The binder covered a long stretch of its target, restriction endonuclease subunit S from Bacilli: a hydrophobic helical face, an exposed strand edge and a neighbouring patch of strand and loop. In the starting design, a 72-residue minibinder, two helices lay on the helical face, a strand paired with the edge, and the tail ran across the patch. All structures and binding changes here were computational predictions, not observations.

Target sequence: MQSDWQSSGVPFLRARDIVAYNKGEDIKEPLFISYDKYNEYSSISDKVENGDLLVTGVGTIGVPFLIKDNTPLYFKDGNIIWLKNRGSLDEYFLFYSFINANIQSYIKKVAGVGTVGTYTIANAKKTPIFEPIKLEQLKIGGFFNKIDNLIKLQVHKVEIIKQRKQGLLQKIFM

Starting design: DEYEFRFNPEEFRKELEEFYDFFKDDDDDDDDDEDEIIDEIRRMIDSIDEYMENGGEDRTRWLRDLVFEGDQ

Structure prediction before any mutation:
């Protein structure tokens, strides 16, 4: 697998890539595999689907990444924990459950029990989560997703205003 | 090792009310984004009140069946 790295193709995510994405940072030295390798590996392991959740198991542990479409991507088992949600829980509710400080404290606690700070498949399987009825999941997940979308819009507006200010300053103080 | 997962609806509602009050003190009717979030906060407060009136029993689920463990 690692000897098959390409300059483009199907993204191969590392835990550090998820962490960078979560911070809004560029992914440095992105890894790719060919579509042929992706199809080969996926025939054995299955493919991620919209609504699945990835969680970092190494490095900065416990960082969730929600799969929002069926665009091909791959990763190494164990470094990234894969929750095959497939409609079992509302996907936004699941995502925000992992953002929650309580589950983050749990993840740090179980990862710190061992000699290496990792969130293992075994620990992930034993992770408890609040499961209200689906209607409540939809309301909670939708609420936080809506707030995050509004935050993104405000951040974008601020960036545009900063760019306009810089342009005006450059024009008047040449 | 005991993970205490407890949703505290009264504390959550209190935070929602403070969030709502933040926007009501700034009465700018021209901000559609602000009006949208005010409406969402009110709807969530109503949902939390309904949750509390209905007994609000916490339910715990283990992720076991969701976690992928390669071909074993």
């Amino acid at each position: 697998m690692q000897s098959d790295w390409q300059s483009s193709g199907v993204p191969f995510l590392r835990a550090r890539d998820i962490v960078a994405y979560n911070k809004g940072e560029d992914i440095k030295e992105p890894l790719f595999i060919s579509y042929d390798k992706y199809n080969e590996y996926s025939s054995i392991s299955d493919k991620v689907e919209n609504g699945d959740l990835l969680v970092t198991g190494v490095g900065t542990i416990g960082v969730p990444f929600l799969i929002k479409d069926n665009t091909p991507l791959y990763f190494k088992d164990g470094n990234i924990i894969w929750l095959k949600n497939r409609g079992s829980l509302d996907e936004y509710f699941l995502f925000y459950s992992f953002i929650n400080a309580n589950i983050q404290s749990y993840i740090k606690k179980v990862a710190g029990v061992g000699t290496v700070g990792t969130y293992t498949i075994a620990n992930a399987k034993k992770t408890p989560i609040f499961e209200p009825i689906k209607l409540e999941q939809l309301k909670i997940g939708g609420f936080f997703n809506k707030i995050d979308n509004l935050i993104k819009l405000q951040v974008h507006k601020v960036e545009i205003i900063k760019q306009r200010k810089q342009g005006l300053l450059q024009k008047i103080f040449m | 090792d005991e993970y205490e997962f407890r949703f505290n609806p009264e504390e959550f509602r209190k935070e929602l009310e403070e969030f709502y009050d933040f926007f009501k003190d700034d009465d700018d009717d021209d901000d559609d984004d602000e009006d949208e979030i005010i409406d969402e906060i009110r709807r969530m407060i109503d949902s939390i009140d309904e949750y509390m009136e209905n007994g609000g029993e916490d339910r715990t689920r283990w992720l076991r069946d969701l976690v992928f463990e390669g071909d074993q």

Changed residues below belong to the binder, and the residues they touched belong to the target.

The first mutant combined Phe19Val, Glu36Gln and Asp58Leu. Phe19, in the first helix, had rested on Ile147, Glu36 in the second had no lasting partner, and Asp58 in the strand had grazed Phe130. The predicted outcome against the starting design was a loss. No reliable pose emerged; shrinking Phe19 may have weakened hydrophobic packing, but the changes could not be separated.

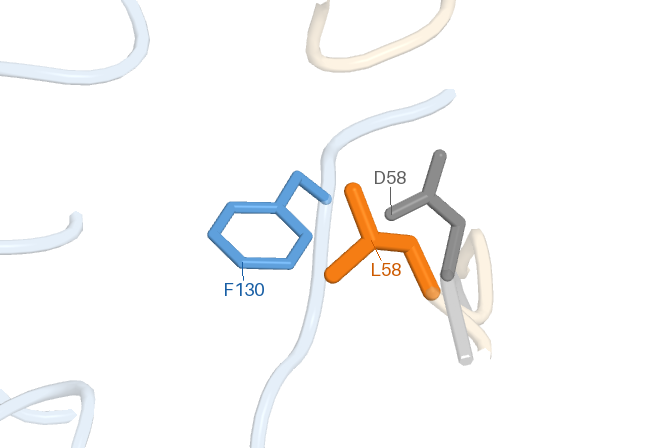
Asp58Leu beside target Phe130, with the old side chain gray, the new one orange and target residues blue. Only one of the repeated predictions is pictured each time, with dashes for its possible hydrogen bonds; only those that persist from model to model count as bonds in the text.

Tyr3Glu, Phe68Thr and Glu69Val altered both terminal loops. Tyr3 had touched Asn102 and Tyr106, Phe68 had lain against Ser45, Trp82 and Lys84, and Glu69 had touched Ile121 and salt-bridged Lys125. Predicted affinity stood above that of the starting design, and all three were carried forward. Glu3 had no lasting partner, Thr68 kept Trp82 and Lys84, and Val69 only brushed the surface. Binder residues Asp71 and Gln72 reached Ser45 and Asp77, so the tail may have settled better, though the changed residues' own contacts did not explain the gain.

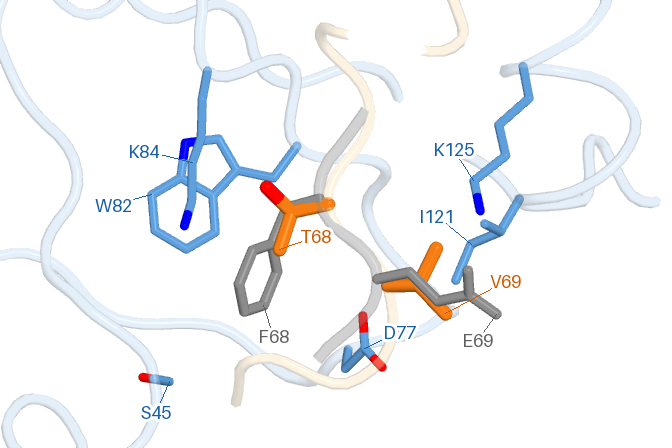
Phe68Thr and Glu69Val near target Trp82, Lys84, Ile121 and Lys125.

Leu66Ile changed a tail residue that had touched Leu83 and made a backbone hydrogen bond with Lys84. The model had it binding about as tightly as the best design so far, which was retained. Ile66 met Ser88, Leu89 and Glu131 instead, suggesting that the tail had alternative placements of similar worth.

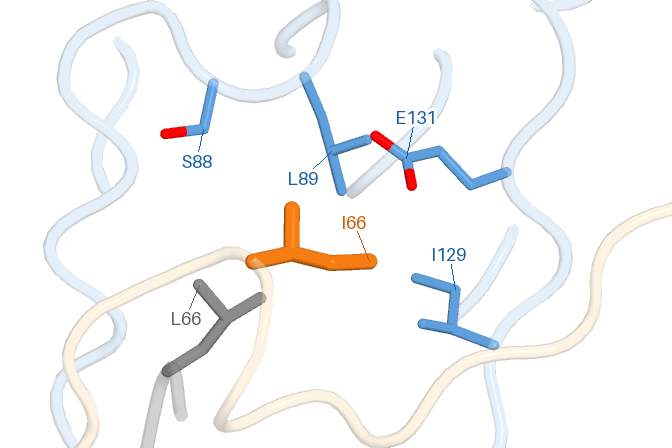
Leu66Ile near target Ser88, Leu89 and Glu131, with the old binder laid onto the new pose.

Phe5Tyr, Arg59His and Gln72Gly came next. Phe5, in the N-terminal loop, had contacted Ile103, Tyr106 and Pro128; Arg59 had paired its backbone with Glu131; and Gln72 had reached Phe75, Lys76 and Asp77. The computed result was a wash, and none was kept. Tyr5 occupied much the same site and His59 preserved the pairing, while Gly72 gave up the glutamine's contacts, which therefore seemed dispensable.

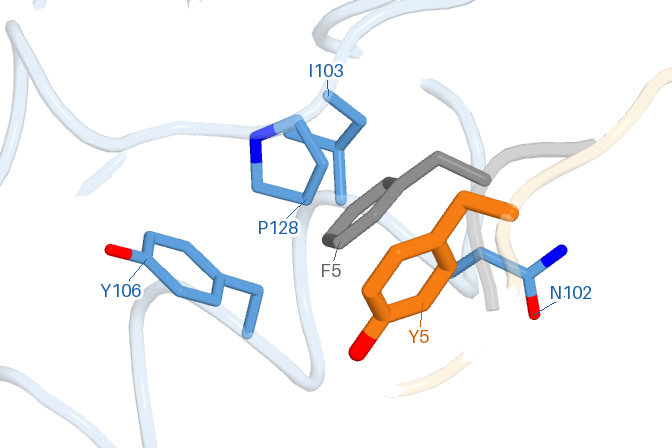
Phe5Tyr among target Asn102, Ile103, Tyr106 and Pro128.

Another mutant carried Ile37Leu, Glu40Ala, Glu57Arg and Thr68Glu. In the second helix, Ile37 had touched Ile147 and Leu150, and Glu40 had lain on Phe143 while salt-bridging Lys146. Glu57 had been free, and Thr68 had met Trp82 and Lys84. Expected affinity stood level with the best design so far, which stayed. Leu37 kept only Leu150, Ala40 retained packing without the salt bridge, and Arg57 remained free. A new salt bridge from Glu68 to Lys84 may have offset the losses.

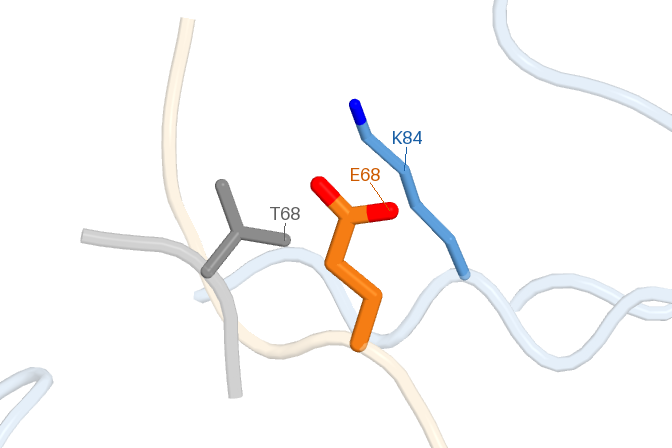
Thr68Glu beside target Lys84, with the old binder laid onto the new pose.

Phe7Glu replaced an N-terminal loop residue that had rested on Phe130. The binder was predicted to hold less tightly, and the change was dropped. The model found no dependable pose, plausibly because a carboxylate was a poor substitute for a ring against an aromatic surface.

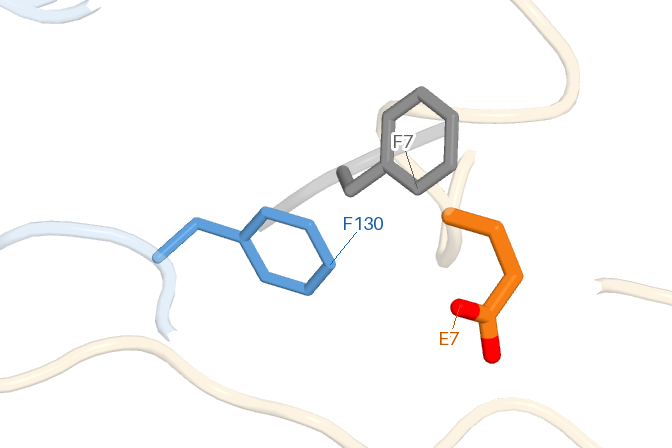
Phe7Glu beside target Phe130, with the mutant laid onto the earlier design's pose.

Asp33Val changed a residue early in the second helix that had hydrogen-bonded to Gln154 and salt-bridged Lys157. The predicted outcome was a gain, and this became the best design so far. Val33 lay against Leu150 and Gln154, probably extending the hydrophobic interface. Exposed polar pairs compete with water, so those it replaced may have been worth little.

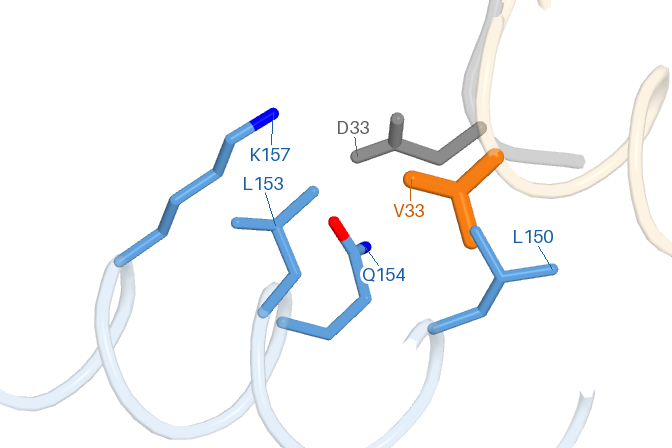
Asp33Val near target Leu150, Gln154 and Lys157.

Thr60Asn altered a strand residue that had touched Pro128. Modelled affinity fell below that of the best design so far, and threonine stayed. Asn60 still touched Pro128, so its contacts offered little explanation. Beta-branched threonine favors strands more than asparagine does, which may have mattered at this paired edge.

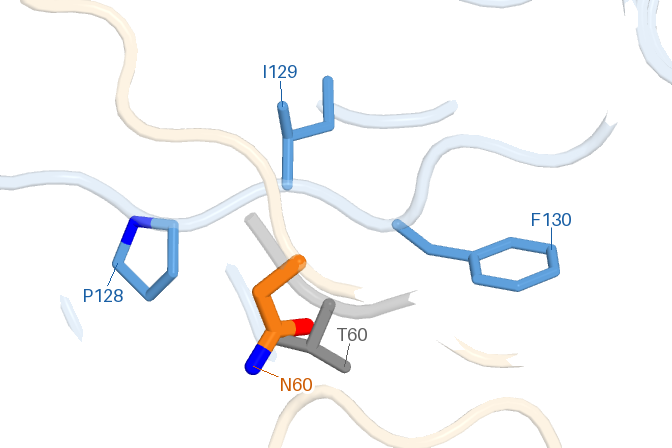
Thr60Asn beside target Pro128, Ile129 and Phe130.

Ile41Glu, Met44Arg, Glu57Leu and Gln72Met were made together. In the second helix, Ile41 had contacted Phe143, and Met44 had covered Lys139, Ile140 and Phe143. Glu57 had grazed Phe130, and Gln72 had met Tyr74, Phe75, Asp77 and Trp82. This mutant was predicted to bind far less tightly and was discarded. No pose was trustworthy. Placing charges against Phe143 seemed the likeliest cause, though neither charge was tried alone.

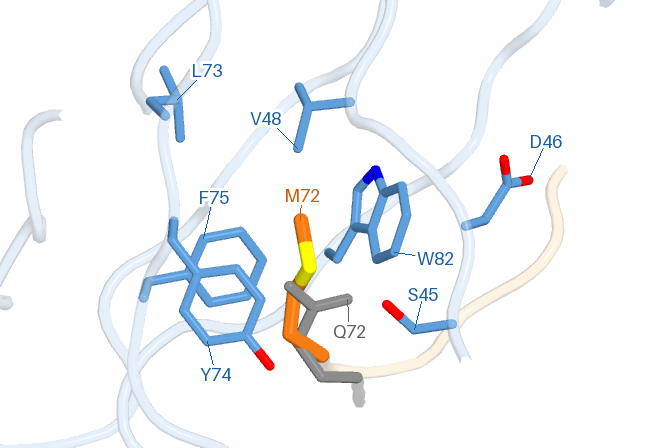
Gln72Met near target Tyr74, Phe75 and Trp82.

The next mutant joined Arg59Lys, Thr60Asn and Thr68Tyr. Arg59 had held Glu131 through backbone pairing and a salt bridge, Thr60 had touched Pro128, and Thr68 had met Lys84. The computed outcome was a loss, so none was adopted. Lys59 kept the pairing without the salt bridge, Asn60 stayed on Pro128, and Tyr68 spread over Ser45, Trp82 and Lys84. Thr60Asn, already unfavorable alone, could have accounted for the result.

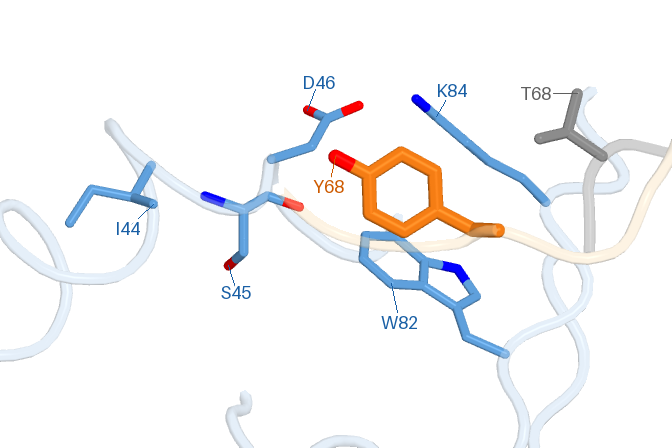
Thr68Tyr near target Ser45, Trp82 and Lys84, with the old binder laid onto the new pose.

Phe5Trp enlarged a ring that had sat among Asn102, Tyr106 and Pro128. Predicted affinity stood below that of the best design so far, and phenylalanine stayed. Trp5 left Tyr106 and reached Ile129 and Phe130. Since tyrosine had been tolerated in an earlier combination, the site perhaps suited a single ring better than the bulkier indole.

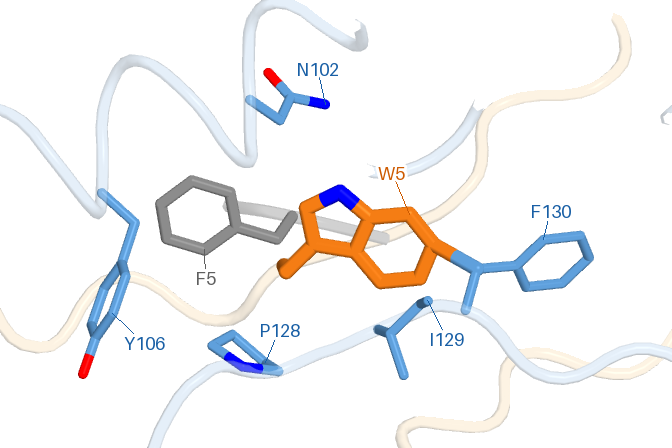
Phe5Trp among target Asn102, Tyr106, Pro128 and Phe130.

Glu40Lys reversed the charge of the helix residue lying on Phe143 and salt-bridged to Lys146. The binder was expected to bind far less tightly, and the change was rejected. No reliable pose remained. Alanine had been tolerated here alongside other changes, so repulsion from Lys146 probably mattered more than the missing salt bridge.

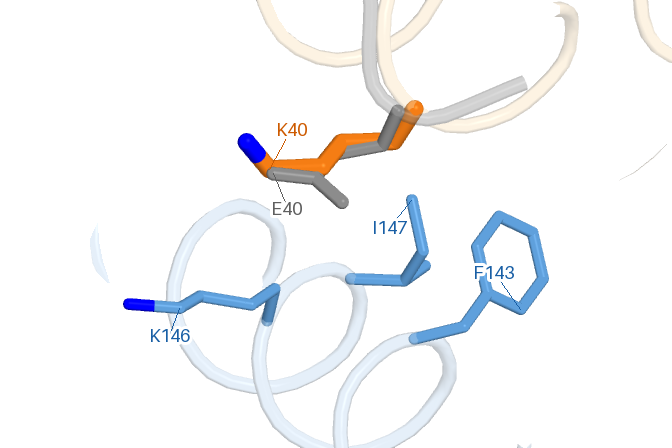
Glu40Lys near target Phe143, Lys146 and Ile147.

Ile37Ala, Tyr51Val, Arg59Gln and Arg64Met followed. Ile37 had touched Ile147 and Leu150, Tyr51 in the same helix had met Glu136, Arg59 had held Glu131, and Arg64 in the tail had lain along Lys125. The predicted outcome was a loss, and all were dropped. Ala37 kept only Leu150, Val51 moved to Lys139, Gln59 lost the salt bridge, and Met64 preserved the arginine's contacts. Binder residue Phe7 also left Phe130, so the smaller helix side chains may have loosened packing more widely.

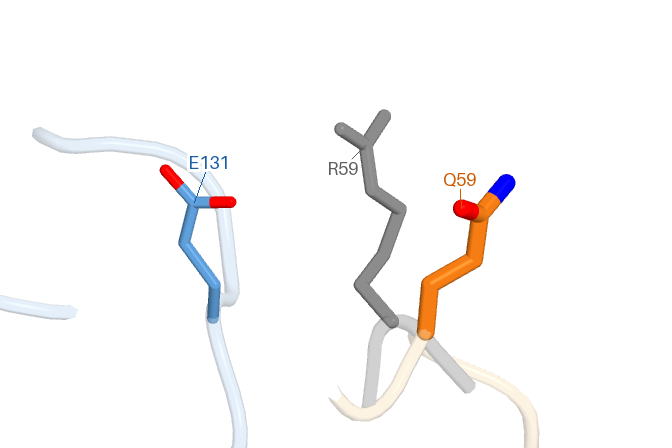
Arg59Gln beside target Glu131.

Glu36Asp, Glu40Leu, Arg61Glu and Thr68His were then combined. Glu36 had touched Leu150, Glu40 had met Phe143 and Lys146, and Thr68 had met Lys84. Arg61, in the strand, had paired with Ile129 and salt-bridged Glu131. Computed affinity stood below that of the best design so far, which was kept. Asp36, Leu40 and His68 retained their neighbours, but the salt bridges from positions 40 and 61 were gone. Glu61 sat near the like-charged Glu131, a plausible but unisolated cause.

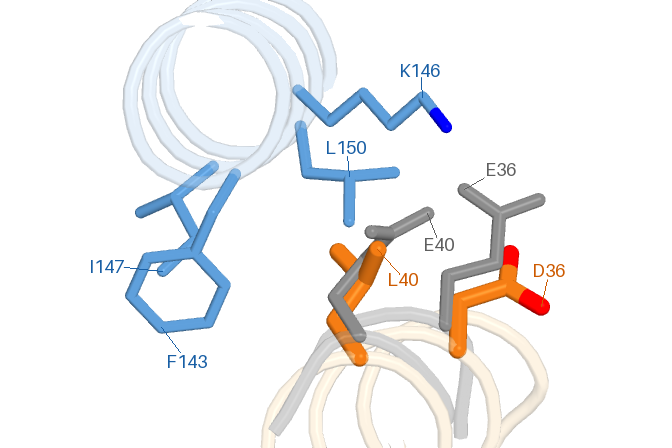
Glu40Leu and Glu36Asp near target Phe143, Lys146 and Leu150.

Phe7Gly removed the side chain that had rested on Phe130. The binder was modelled as holding less tightly, and the change was not kept. Gly7 made no lasting contact. Together with Phe7Glu, this suggested that the ring itself was valuable.

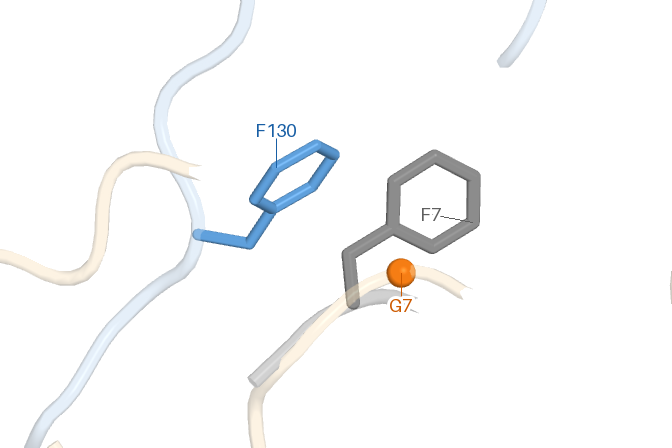
Phe7Gly beside target Phe130.

Phe7Tyr, Arg43Glu, Arg59Lys and Thr68Tyr formed another mutant. Phe7 had touched Phe130, Arg43 in the second helix had been free, Arg59 had held Glu131, and Thr68 had met Lys84. The predicted outcome was a large gain, and all four were carried forward. In a shifted pose, Tyr7 contacted Phe130, Pro132 and Ile140 and hydrogen-bonded to Glu136. Glu43 stayed free, Lys59 kept the backbone pairing, and Tyr68 covered Ser45, Asp77, Trp82 and Lys84. Binder residue Glu3 gained a salt bridge to Lys109. A ring with a polar tip appeared well suited to position 7, but no change was isolated. Arg59Lys and Thr68Tyr had featured in an earlier loss, where Thr60Asn may have masked any benefit.

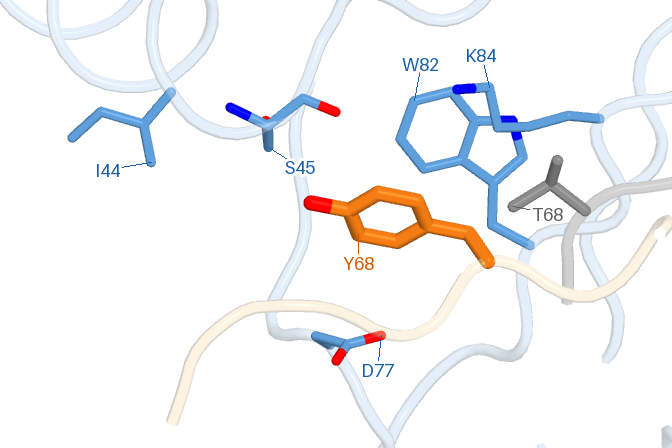
Thr68Tyr near target Ser45, Asp77, Trp82 and Lys84, with the old binder laid onto the new pose.

That mutant was the best overall, with a confidently modelled interface and predicted binding far above the start. Its differences from the starting design were Tyr3Glu, Phe7Tyr, Asp33Val, Arg43Glu, Arg59Lys, Phe68Tyr and Glu69Val.

Final design: DEEEFRYNPEEFRKELEEFYDFFKDDDDDDDDVEDEIIDEIREMIDSIDEYMENGGEDKTRWLRDLVYVGDQ

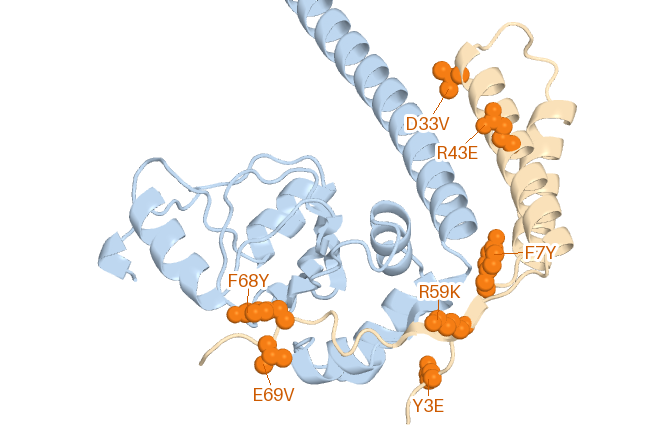
The whole final complex, with the target pale blue, the binder pale orange and the side chains that differ from the start as orange spheres.

On the target's helical face, from Ile140 and Phe143 to Leu150 and Gln154, the predictions favored hydrophobic cover, supplied by binder residues Phe12, Leu16, Val33, Ile37, Ile41 and Met44. Along the strand edge they favored backbone pairing from binder positions 59 to 63, with threonine at 60. They also favored a single aromatic ring at binder position 5 by target Pro128, and another at 7 on target Phe130, where the best design had tyrosine reaching Glu136. At the rim, binder Glu40 suited target Lys146 and binder Arg61 suited target Glu131. The tail was more permissive, with binder Tyr68 ending up against target Trp82.

The predictions argued against lysine at binder position 40, glycine or glutamate at 7, tryptophan at 5 and asparagine at 60. Less certainly, because these came only in combinations, they disfavored charges at 41 and 44, an acid at 61, and smaller side chains at 19, 37 and 51.